Nanobody changes against an antitoxin SocA-like Panacea domain protein

The target was an antitoxin SocA-like Panacea domain-containing protein from an unclassified Pseudoalteromonas.

Target sequence: MGYPAKVIANAFLDKAEQAGTTLTPMKLQKLIYYAHGWYLAIKNQPLIDEYIEAWDYGPVVSSVYSEFRNFGAAPIYSRATLWDQQQQNYVVPKPKQTDCDLHSLIDAIWNSYSQYDALKLSEMTHLEGAPWHTVKKKYPDFRNVQIPNEVIFDYFSAMLPKEEVANS

Starting nanobody, numbered sequentially along the chain: QVQLVESGGGLVQAGGSLRLSCAASGFKYPIPYMAWYRQAPGKEREWVAAINLVLDFIKYADSVKGRFTISRDNAKNTVYLQMNSLKPEDTAVYYCYVFDNKSYWGQGTQVTVSA

Modelled complex:
């Protein structure tokens, strides 16, 4: 079972703050997408429990879009919130501190992708063979098509070592 | 146009060393995954070593751990395989593998280790 996408969004916003920088909504979306793709390949389980959709500028999670749409192309200075039933209030959700694998992945994704601006990350998601391109080619007349986790998994798992099964 | 060029293969006596190179050209972005595979006569192609730039790891097949070292030169988009303490069992065609949105394979370079 995965996290709400807003949890992962907040983890990256905290990462940006710690690094003395900011994230725009479009860049945040791409970091979430890459985190989800690598986690899915490594753990064979979804990182987020929401669908990723193929929008014009690349993969998007709609709940995160709605949360930060008011910033447009400007830096985000707030955090995503979710209703907490026990507290009867909105809270800023964060990953469990004990989820060491996730924290290590967040660091790796940040170190690798944060160097690119939002437009460059968008271009990378559009390249032939990438999951966004695969679904847009298959469904060229549809908007905001869901990108199946299977397509994402196949793409990212190609960048992991393939070990032979000992008894086959 | 994407191109992978392997070099550095050859004939060497057991216990010797060779260094393989794979120069990758035609890639727009830093290559996230580079690996070496090998195929011995009559056997299936097997994974040898890999470097993942995104996840920042280097991994080796058990049969080569401690003897082979993979490295890369980011400025040249080149991956290397330093092969030390070579054994006759290491005799194979060695293939460079790159993944950047899709799989690319080199044409292979022969490594022959004589007793």
């Amino acid at each position: 079972m995965g996290y709400p996408a807003k949890v992962i969004a907040n983890a990256f916003l905290d990462k940006a703050e710690q690094a003395g920088t900011t994230l725009t909504p479009m860049k945040l979306q791409k970091l979430i997408y890459y985190a989800h793709g690598w986690y899915l390949a490594i753990k064979n389980q979804p990182l987020i429990d929401e669908y990723i959709e193929a929008w014009d500028y690349g993969p998007v999670v709609s709940s995160v879009y709605s949360e930060f749409r008011n910033f447009g192309a400007a830096p985000i200075y707030s955090r995503a919130t979710l209703w907490d039933q026990q507290q009867q209030n909105y809270v800023v959700p964060k990953p469990k501190q004990t989820d060491c694998d996730l924290h290590s992945l967040i660091d790796a994704i940040w170190n690798s992708y944060s160097q690119y601006d939002a437009l460059k990350l968008s271009e990378m998601t559009h390249l032939e063979g990438a999951p966004w391109h695969t679904v847009k080619k298959k469904y060229p007349d549809f908007r905001n098509v869901q990108i199946p986790n299977e397509v994402i998994f196949d793409y990212f798992s190609a960048m992991l070592p393939k070990e032979e099964v000992a008894n086959s | 146009q994407v191109q992978l060029v392997e070099s550095g293969g050859g004939l060497v006596q057991a216990g010797g060393s060779l260094r393989l190179s794979c120069a990758a050209s035609g890639f727009k972005y830093p290559i996230p995954y580079m690996a070496w595979y090998r195929q011995a006569p009559g056997k299936e192609r097997e994974w040898v070593a890999a470097i993942n730039l995104v996840l920042d790891f280097i991994k080796y097949a058990d049969s080569v751990k401690g003897r082979f070292t993979i490295s890369r030169d980011n400025a040249k988009n080149t991956v290397y395989l330093q092969m030390n303490s070579l054994k006759p069992e290491d005799t194979a065609v060695y293939y460079c593998y790159v993944f950047d949105n899709k799989s690319y394979w080199g044409q292979g370079t022969q490594v022959t280790v004589s007793a």

All structures and effects on binding here were inferred from computer predictions, not measured.

The first round put glutamate in place of the nanobody's Lys28, leucine in place of Pro30 and leucine in place of Phe99. Lys28 had grazed target Glu123, Pro30 had grazed Tyr116, and Phe99 had rested on Tyr155, Ala158 and Met159. Our model estimated that the trio boosted binding, and it became the running best. The pose shifted: Glu28 had no stable contact, Leu99 kept only Met159, and Leu30 settled against Ser112, Tyr113 and Tyr116, with a backbone hydrogen bond to Tyr116. That new packing may have helped, but no change was isolated.

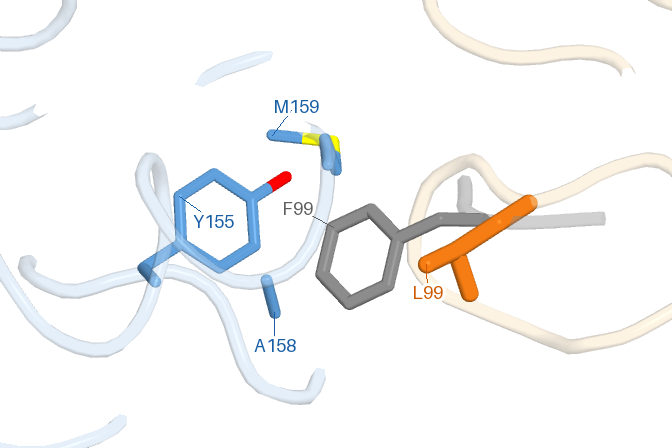
Leucine in place of Phe99 beside Tyr155, Ala158 and Met159, with the old side chain gray, the new one orange and target residues blue. The close-ups each come from a single predicted structure, whose polar contacts are dashed; some don't hold up in repeat predictions, and the text doesn't count them.

Next came tyrosine in place of Leu53, a CDR2 residue that only brushed target Ser112. The predicted effect on binding, judged against the running best, was a reduction. Tyr53 lay more fully against Ser112, so the contacts did not explain the loss.

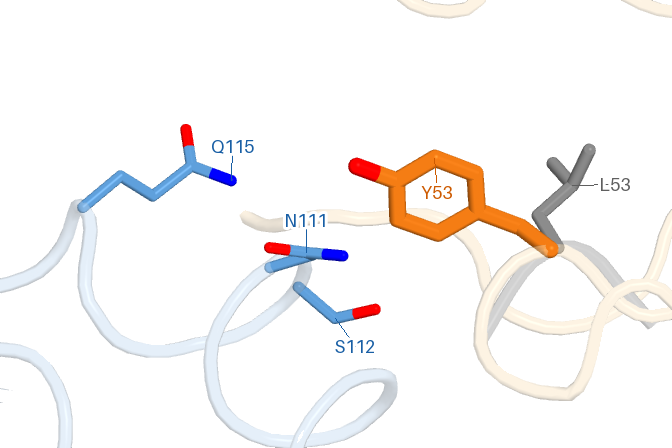
Tyrosine in place of Leu53, near target Asn111, Ser112 and Gln115.

Round three tried methionine in place of Leu99, which sat on target Met159 in CDR3. If tested, this variant should come out behind the running best. Met99 also reached Tyr155 and Ala158, as the original phenylalanine had, suggesting that a longer reach here was no advantage in itself.

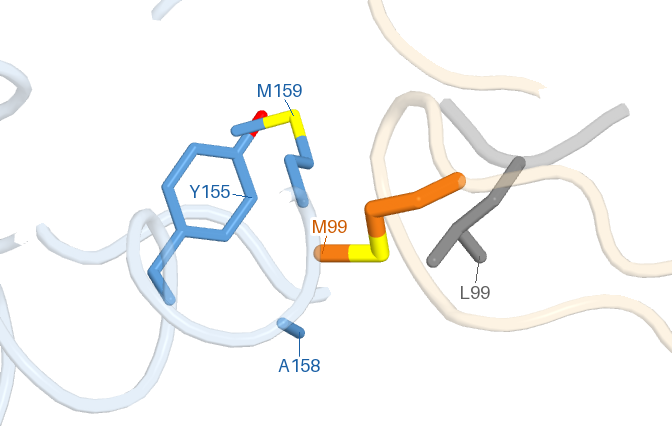
Methionine in place of Leu99, near target Tyr155, Ala158 and Met159.

Round four combined lysine in place of Tyr33, leucine in place of Val54 and tyrosine in place of Phe57. Tyr33 had covered target Met159, Leu160 and Pro161; Val54 had met Trp38, Ser112 and Tyr113; Phe57 had touched Pro161. Introducing these gave a predicted decline in binding. Lys33 lost Pro161, Leu54 kept the same partners and Tyr57 added Ile42. A charge on that nonpolar stretch was one possible cause.

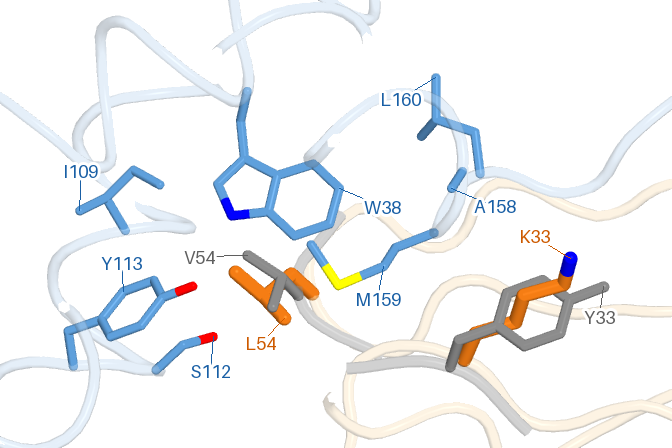
Leucine in place of Val54 and lysine in place of Tyr33, near target Trp38, Ser112, Tyr113, Met159 and Leu160.

Then came threonine in place of Pro32, valine in place of Leu55 and aspartate in place of Asn101. Pro32 had contacted target Trp38 and Met159, Leu55 had contacted Trp38 and Ile42, and Asn101 had leaned on Leu127 while hydrogen bonding to the Glu128 backbone. Our model estimated that binding was essentially unchanged, so the running best stayed. Thr32 and Val55 preserved their contacts, while Asp101 came away from the target, apparently at little net cost.

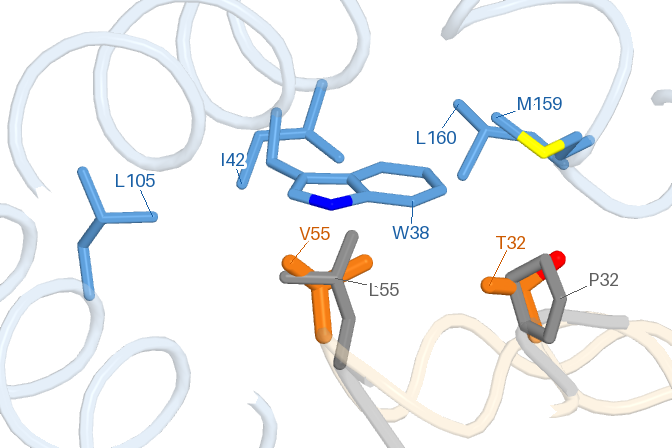
Valine in place of Leu55 and threonine in place of Pro32, near target Trp38, Ile42 and Met159.

Round six put proline in place of Ile51, a CDR2 residue with no lasting target contact. The computed effect on binding was a large reduction, and no reliable pose emerged. Proline lacks a backbone NH and may have distorted the strand supporting the loop.

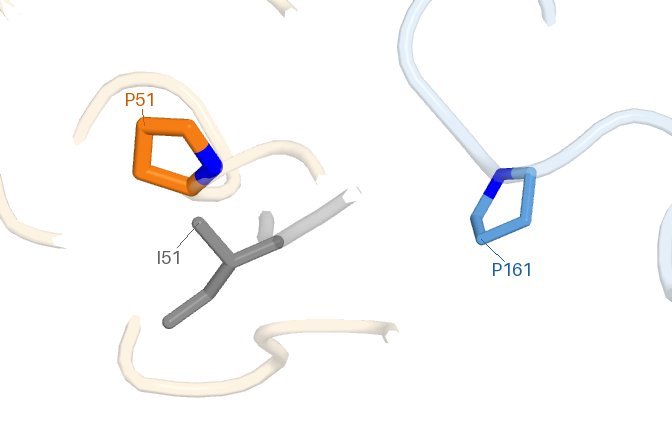
Proline in place of Ile51, near target Pro161.

Round seven used phenylalanine in place of Asn101, next to target Leu127 and Glu128. If tested, it should come out far behind the running best. The ring lay on Glu128, Gly129 and Tyr155 without the hydrogen bond. Since the aspartate variant had lost that bond harmlessly, nonpolar bulk against this loop seemed the likelier problem.

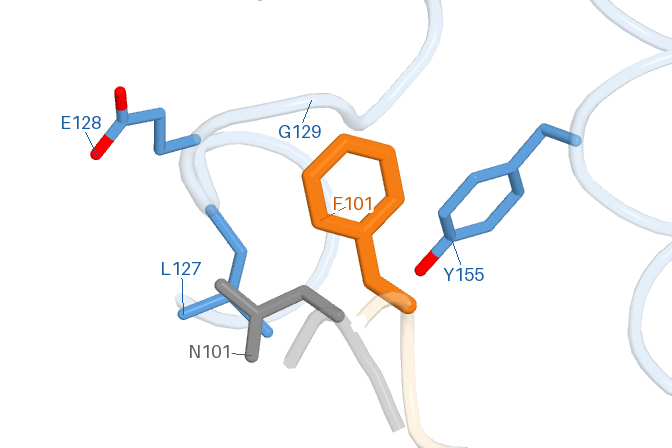
Phenylalanine in place of Asn101, near target Leu127, Glu128, Gly129 and Tyr155.

Aspartate in place of Asn52 followed. This CDR2 asparagine had touched target Trp38 and hydrogen bonded to the Met159 backbone. The change brought a steep decline in predicted binding, with no trustworthy pose. Aspartate has nearly the same shape but cannot donate a side-chain hydrogen bond, and its charge probably suited the nonpolar surroundings poorly.

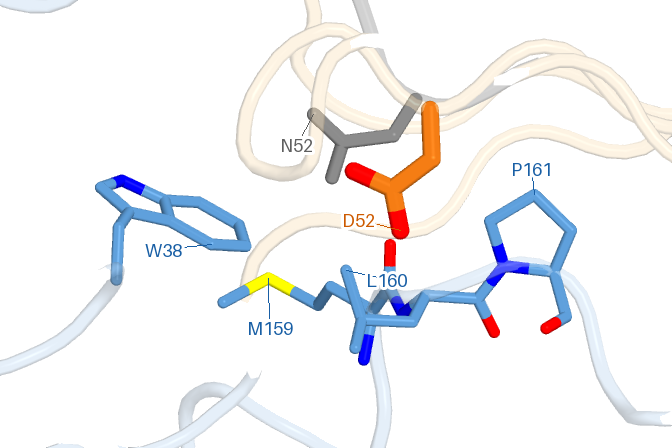
Aspartate in place of Asn52, overlaid on the earlier pose beside target Trp38, Met159, Leu160 and Pro161.

Round nine put phenylalanine in place of Ala50, valine in place of Asn52 and glutamate in place of Leu55. Ala50 had sat against target Pro161, Asn52 against Trp38 and Met159, and Leu55 against Trp38 and Ile42. Our model estimated that the set greatly diminished binding, and it could not place the nanobody with confidence. Crowding, a lost hydrogen bond or the new charge could each have contributed.

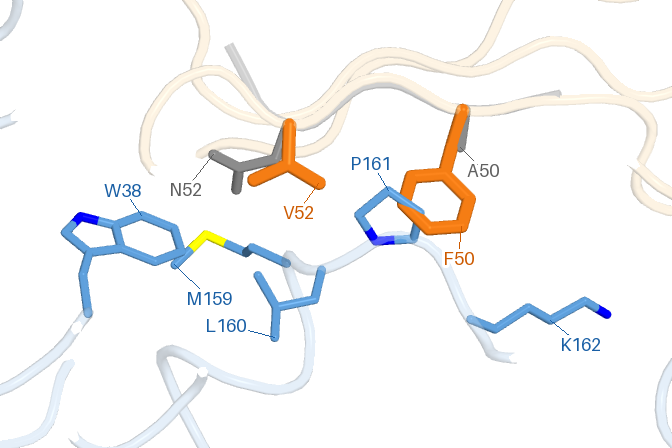
Valine in place of Asn52 and phenylalanine in place of Ala50, overlaid on the earlier pose beside target Trp38, Met159 and Pro161.

Round ten revisited valine in place of Leu55 (by target Trp38 and Ile42) and aspartate in place of Asn101 (by Leu127 and Glu128), adding glutamine in place of Tyr33 (on Met159 through Pro161). The modelled effect on binding was a reduction. Val55 and Asp101 behaved as in round five, while Gln33 held only Pro161, making the lost aromatic ring the main suspect.

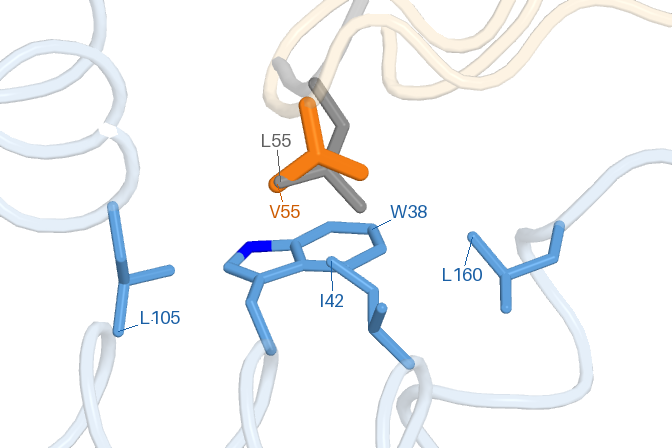
Valine in place of Leu55, near target Trp38, Ile42, Leu105 and Leu160.

Next was isoleucine in place of Phe57, the CDR2 residue lying on target Pro161. If tested, it should come out ahead, and it became the running best. Ile57 touched the same proline and nothing new. A compact, branched hydrocarbon may simply have fitted there better than a ring.

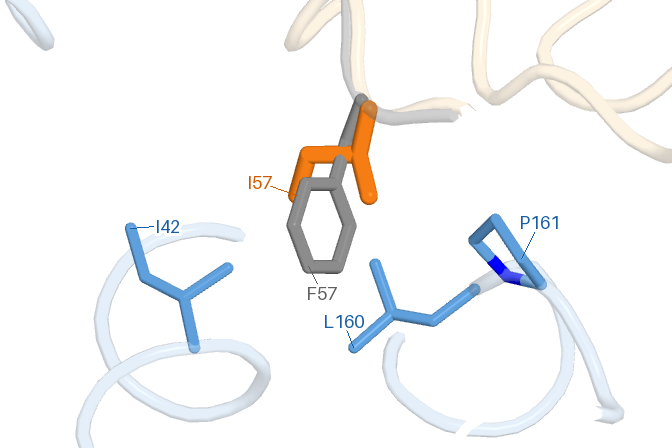
Isoleucine in place of Phe57, near target Ile42, Leu160 and Pro161.

Round twelve combined phenylalanine in place of Tyr29, proline in place of Leu53 and valine in place of Ile57. Tyr29 had spanned target Lys120, Glu123, Met124 and Leu127, Leu53 had skimmed Ser112, and Ile57 had met Pro161. The result was a predicted decline in binding. Phe29 lost Glu123 and Leu127, Pro53 left the target and Val57 kept Pro161. The nanobody's Val54 also lost target Tyr113, so the cause stayed unclear.

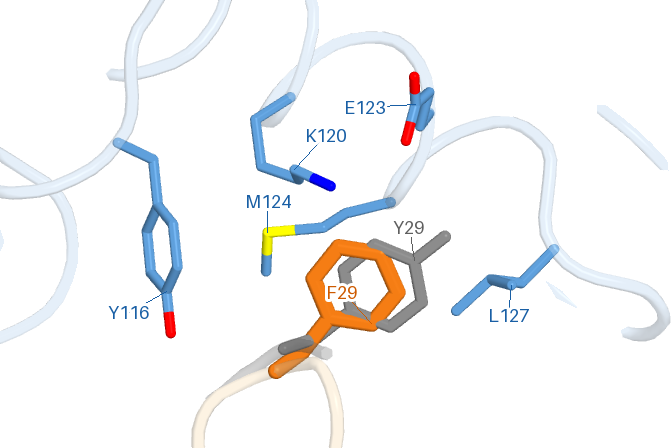
Phenylalanine in place of Tyr29, near target Lys120, Glu123, Met124 and Leu127.

Then came phenylalanine in place of Leu30, the CDR1 residue on target Ser112, Tyr113 and Tyr116. Our model estimated no real change in binding, and leucine stayed. Phe30 kept those partners and the backbone hydrogen bond, suggesting room for either hydrophobic shape. The nanobody's Glu28 gained a salt bridge to target Lys120, without net benefit.

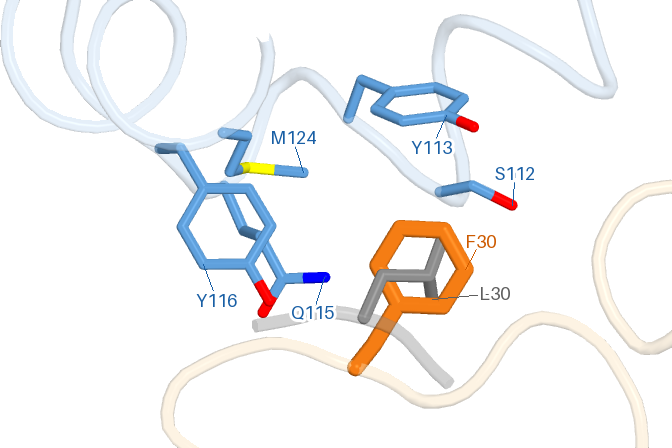
Phenylalanine in place of Leu30, near target Ser112, Tyr113 and Tyr116.

Round fourteen tried glutamate in place of Ile57, on target Pro161. The predicted effect on binding, against the running best, was a reduction. Glu57 reached Ile42 as well, but both partners were nonpolar and probably offered its carboxylate nothing in exchange for lost water.

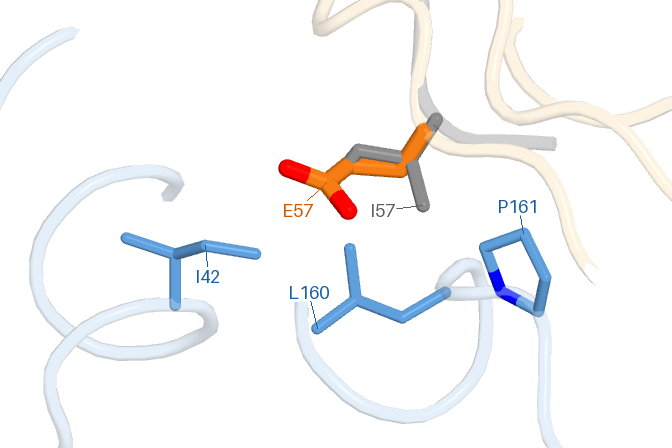
Glutamate in place of Ile57, near target Ile42, Leu160 and Pro161.

Aspartate in place of Asn101 was then tried alone. In the running best, the asparagine touched target Leu127 and Tyr155 and hydrogen bonded to Tyr155 and the backbone of Leu127 and Glu128. If tested, the variant should come out about level, and it was not kept. Asp101 merely grazed Glu128, implying that those bonds contributed little overall.

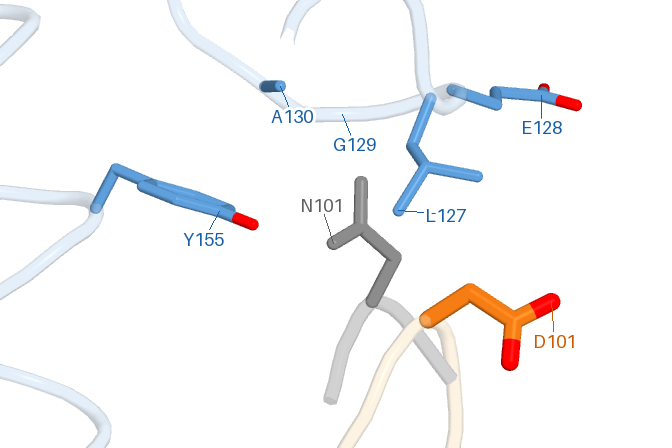
Aspartate in place of Asn101, near target Leu127, Glu128 and Tyr155.

Round sixteen put tyrosine in place of Leu30, histidine in place of Tyr33 and leucine in place of Asn101. The old residues had contacted the target's Ser112, Tyr113 and Tyr116, its Met159 through Pro161, and its Leu127, Glu128 and Tyr155, respectively. Introducing these gave a sharp decline in computed binding. Tyr30 lost Tyr113, His33 retained only Met159, and Leu101 lay on Glu128 and Gly129. The latter two echoed earlier losses, though blame could not be divided.

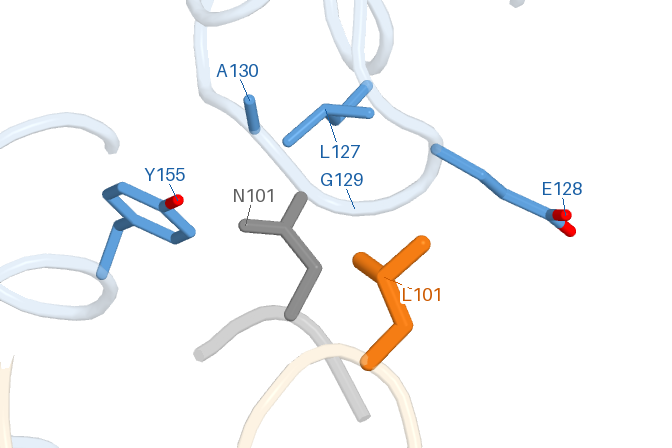
Leucine in place of Asn101, near target Leu127, Glu128, Gly129 and Tyr155.

Round seventeen used aspartate in place of Pro32, which lay against target Trp38 and Met159. Our model estimated that this diminished binding. Asp32 kept both partners. Threonine had been tolerated in combination, so charge on this hydrophobic patch seemed a likelier cause than losing proline.

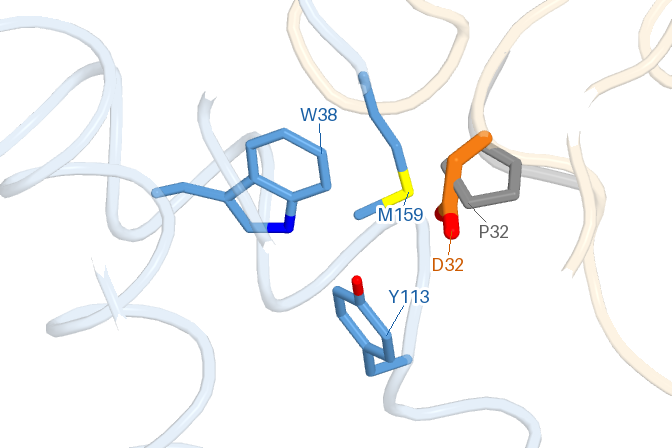
Aspartate in place of Pro32, near target Trp38, Tyr113 and Met159.

The overall best was the round eleven design, carrying Glu28, Leu30, Ile57 and Leu99. It was predicted to bind far better than the start, with a confidently modelled interface.

Final sequence: QVQLVESGGGLVQAGGSLRLSCAASGFEYLIPYMAWYRQAPGKEREWVAAINLVLDIIKYADSVKGRFTISRDNAKNTVYLQMNSLKPEDTAVYYCYVLDNKSYWGQGTQVTVSA

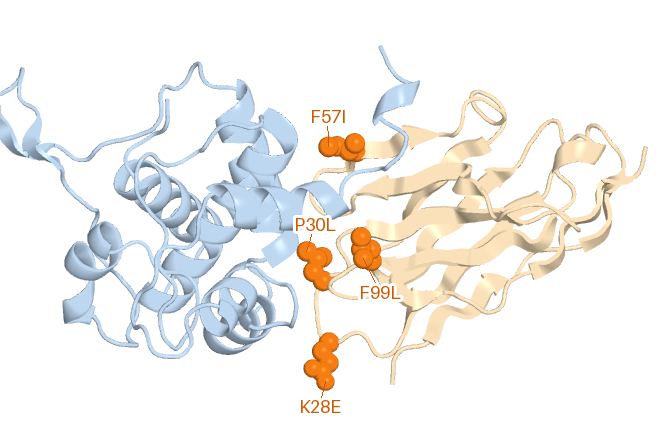
The final complex, with the target pale blue, the nanobody pale orange and side chains differing from the start as orange spheres.

For this target, the predictions favored mostly nonpolar cover over Trp38 and Met159 through Pro161. On the nanobody, that meant an uncharged residue at 32, tyrosine at 33, aliphatic side chains at 54 and 55, isoleucine at 57 and leucine at 99, with Asn52 bonding to the target's Met159 backbone. Leucine or phenylalanine at 30 suited target Tyr113 and Tyr116, while the nanobody's Tyr29 covered the helix around target Met124. Nanobody position 101 did best small and polar.

The predictions argued against acids at nanobody positions 32, 52 and 57, proline at 51, tyrosine at 53, bulky hydrophobes at 101 and, on evidence from combined changes only, replacing Tyr33. Extra contacts alone were a poor guide to predicted binding.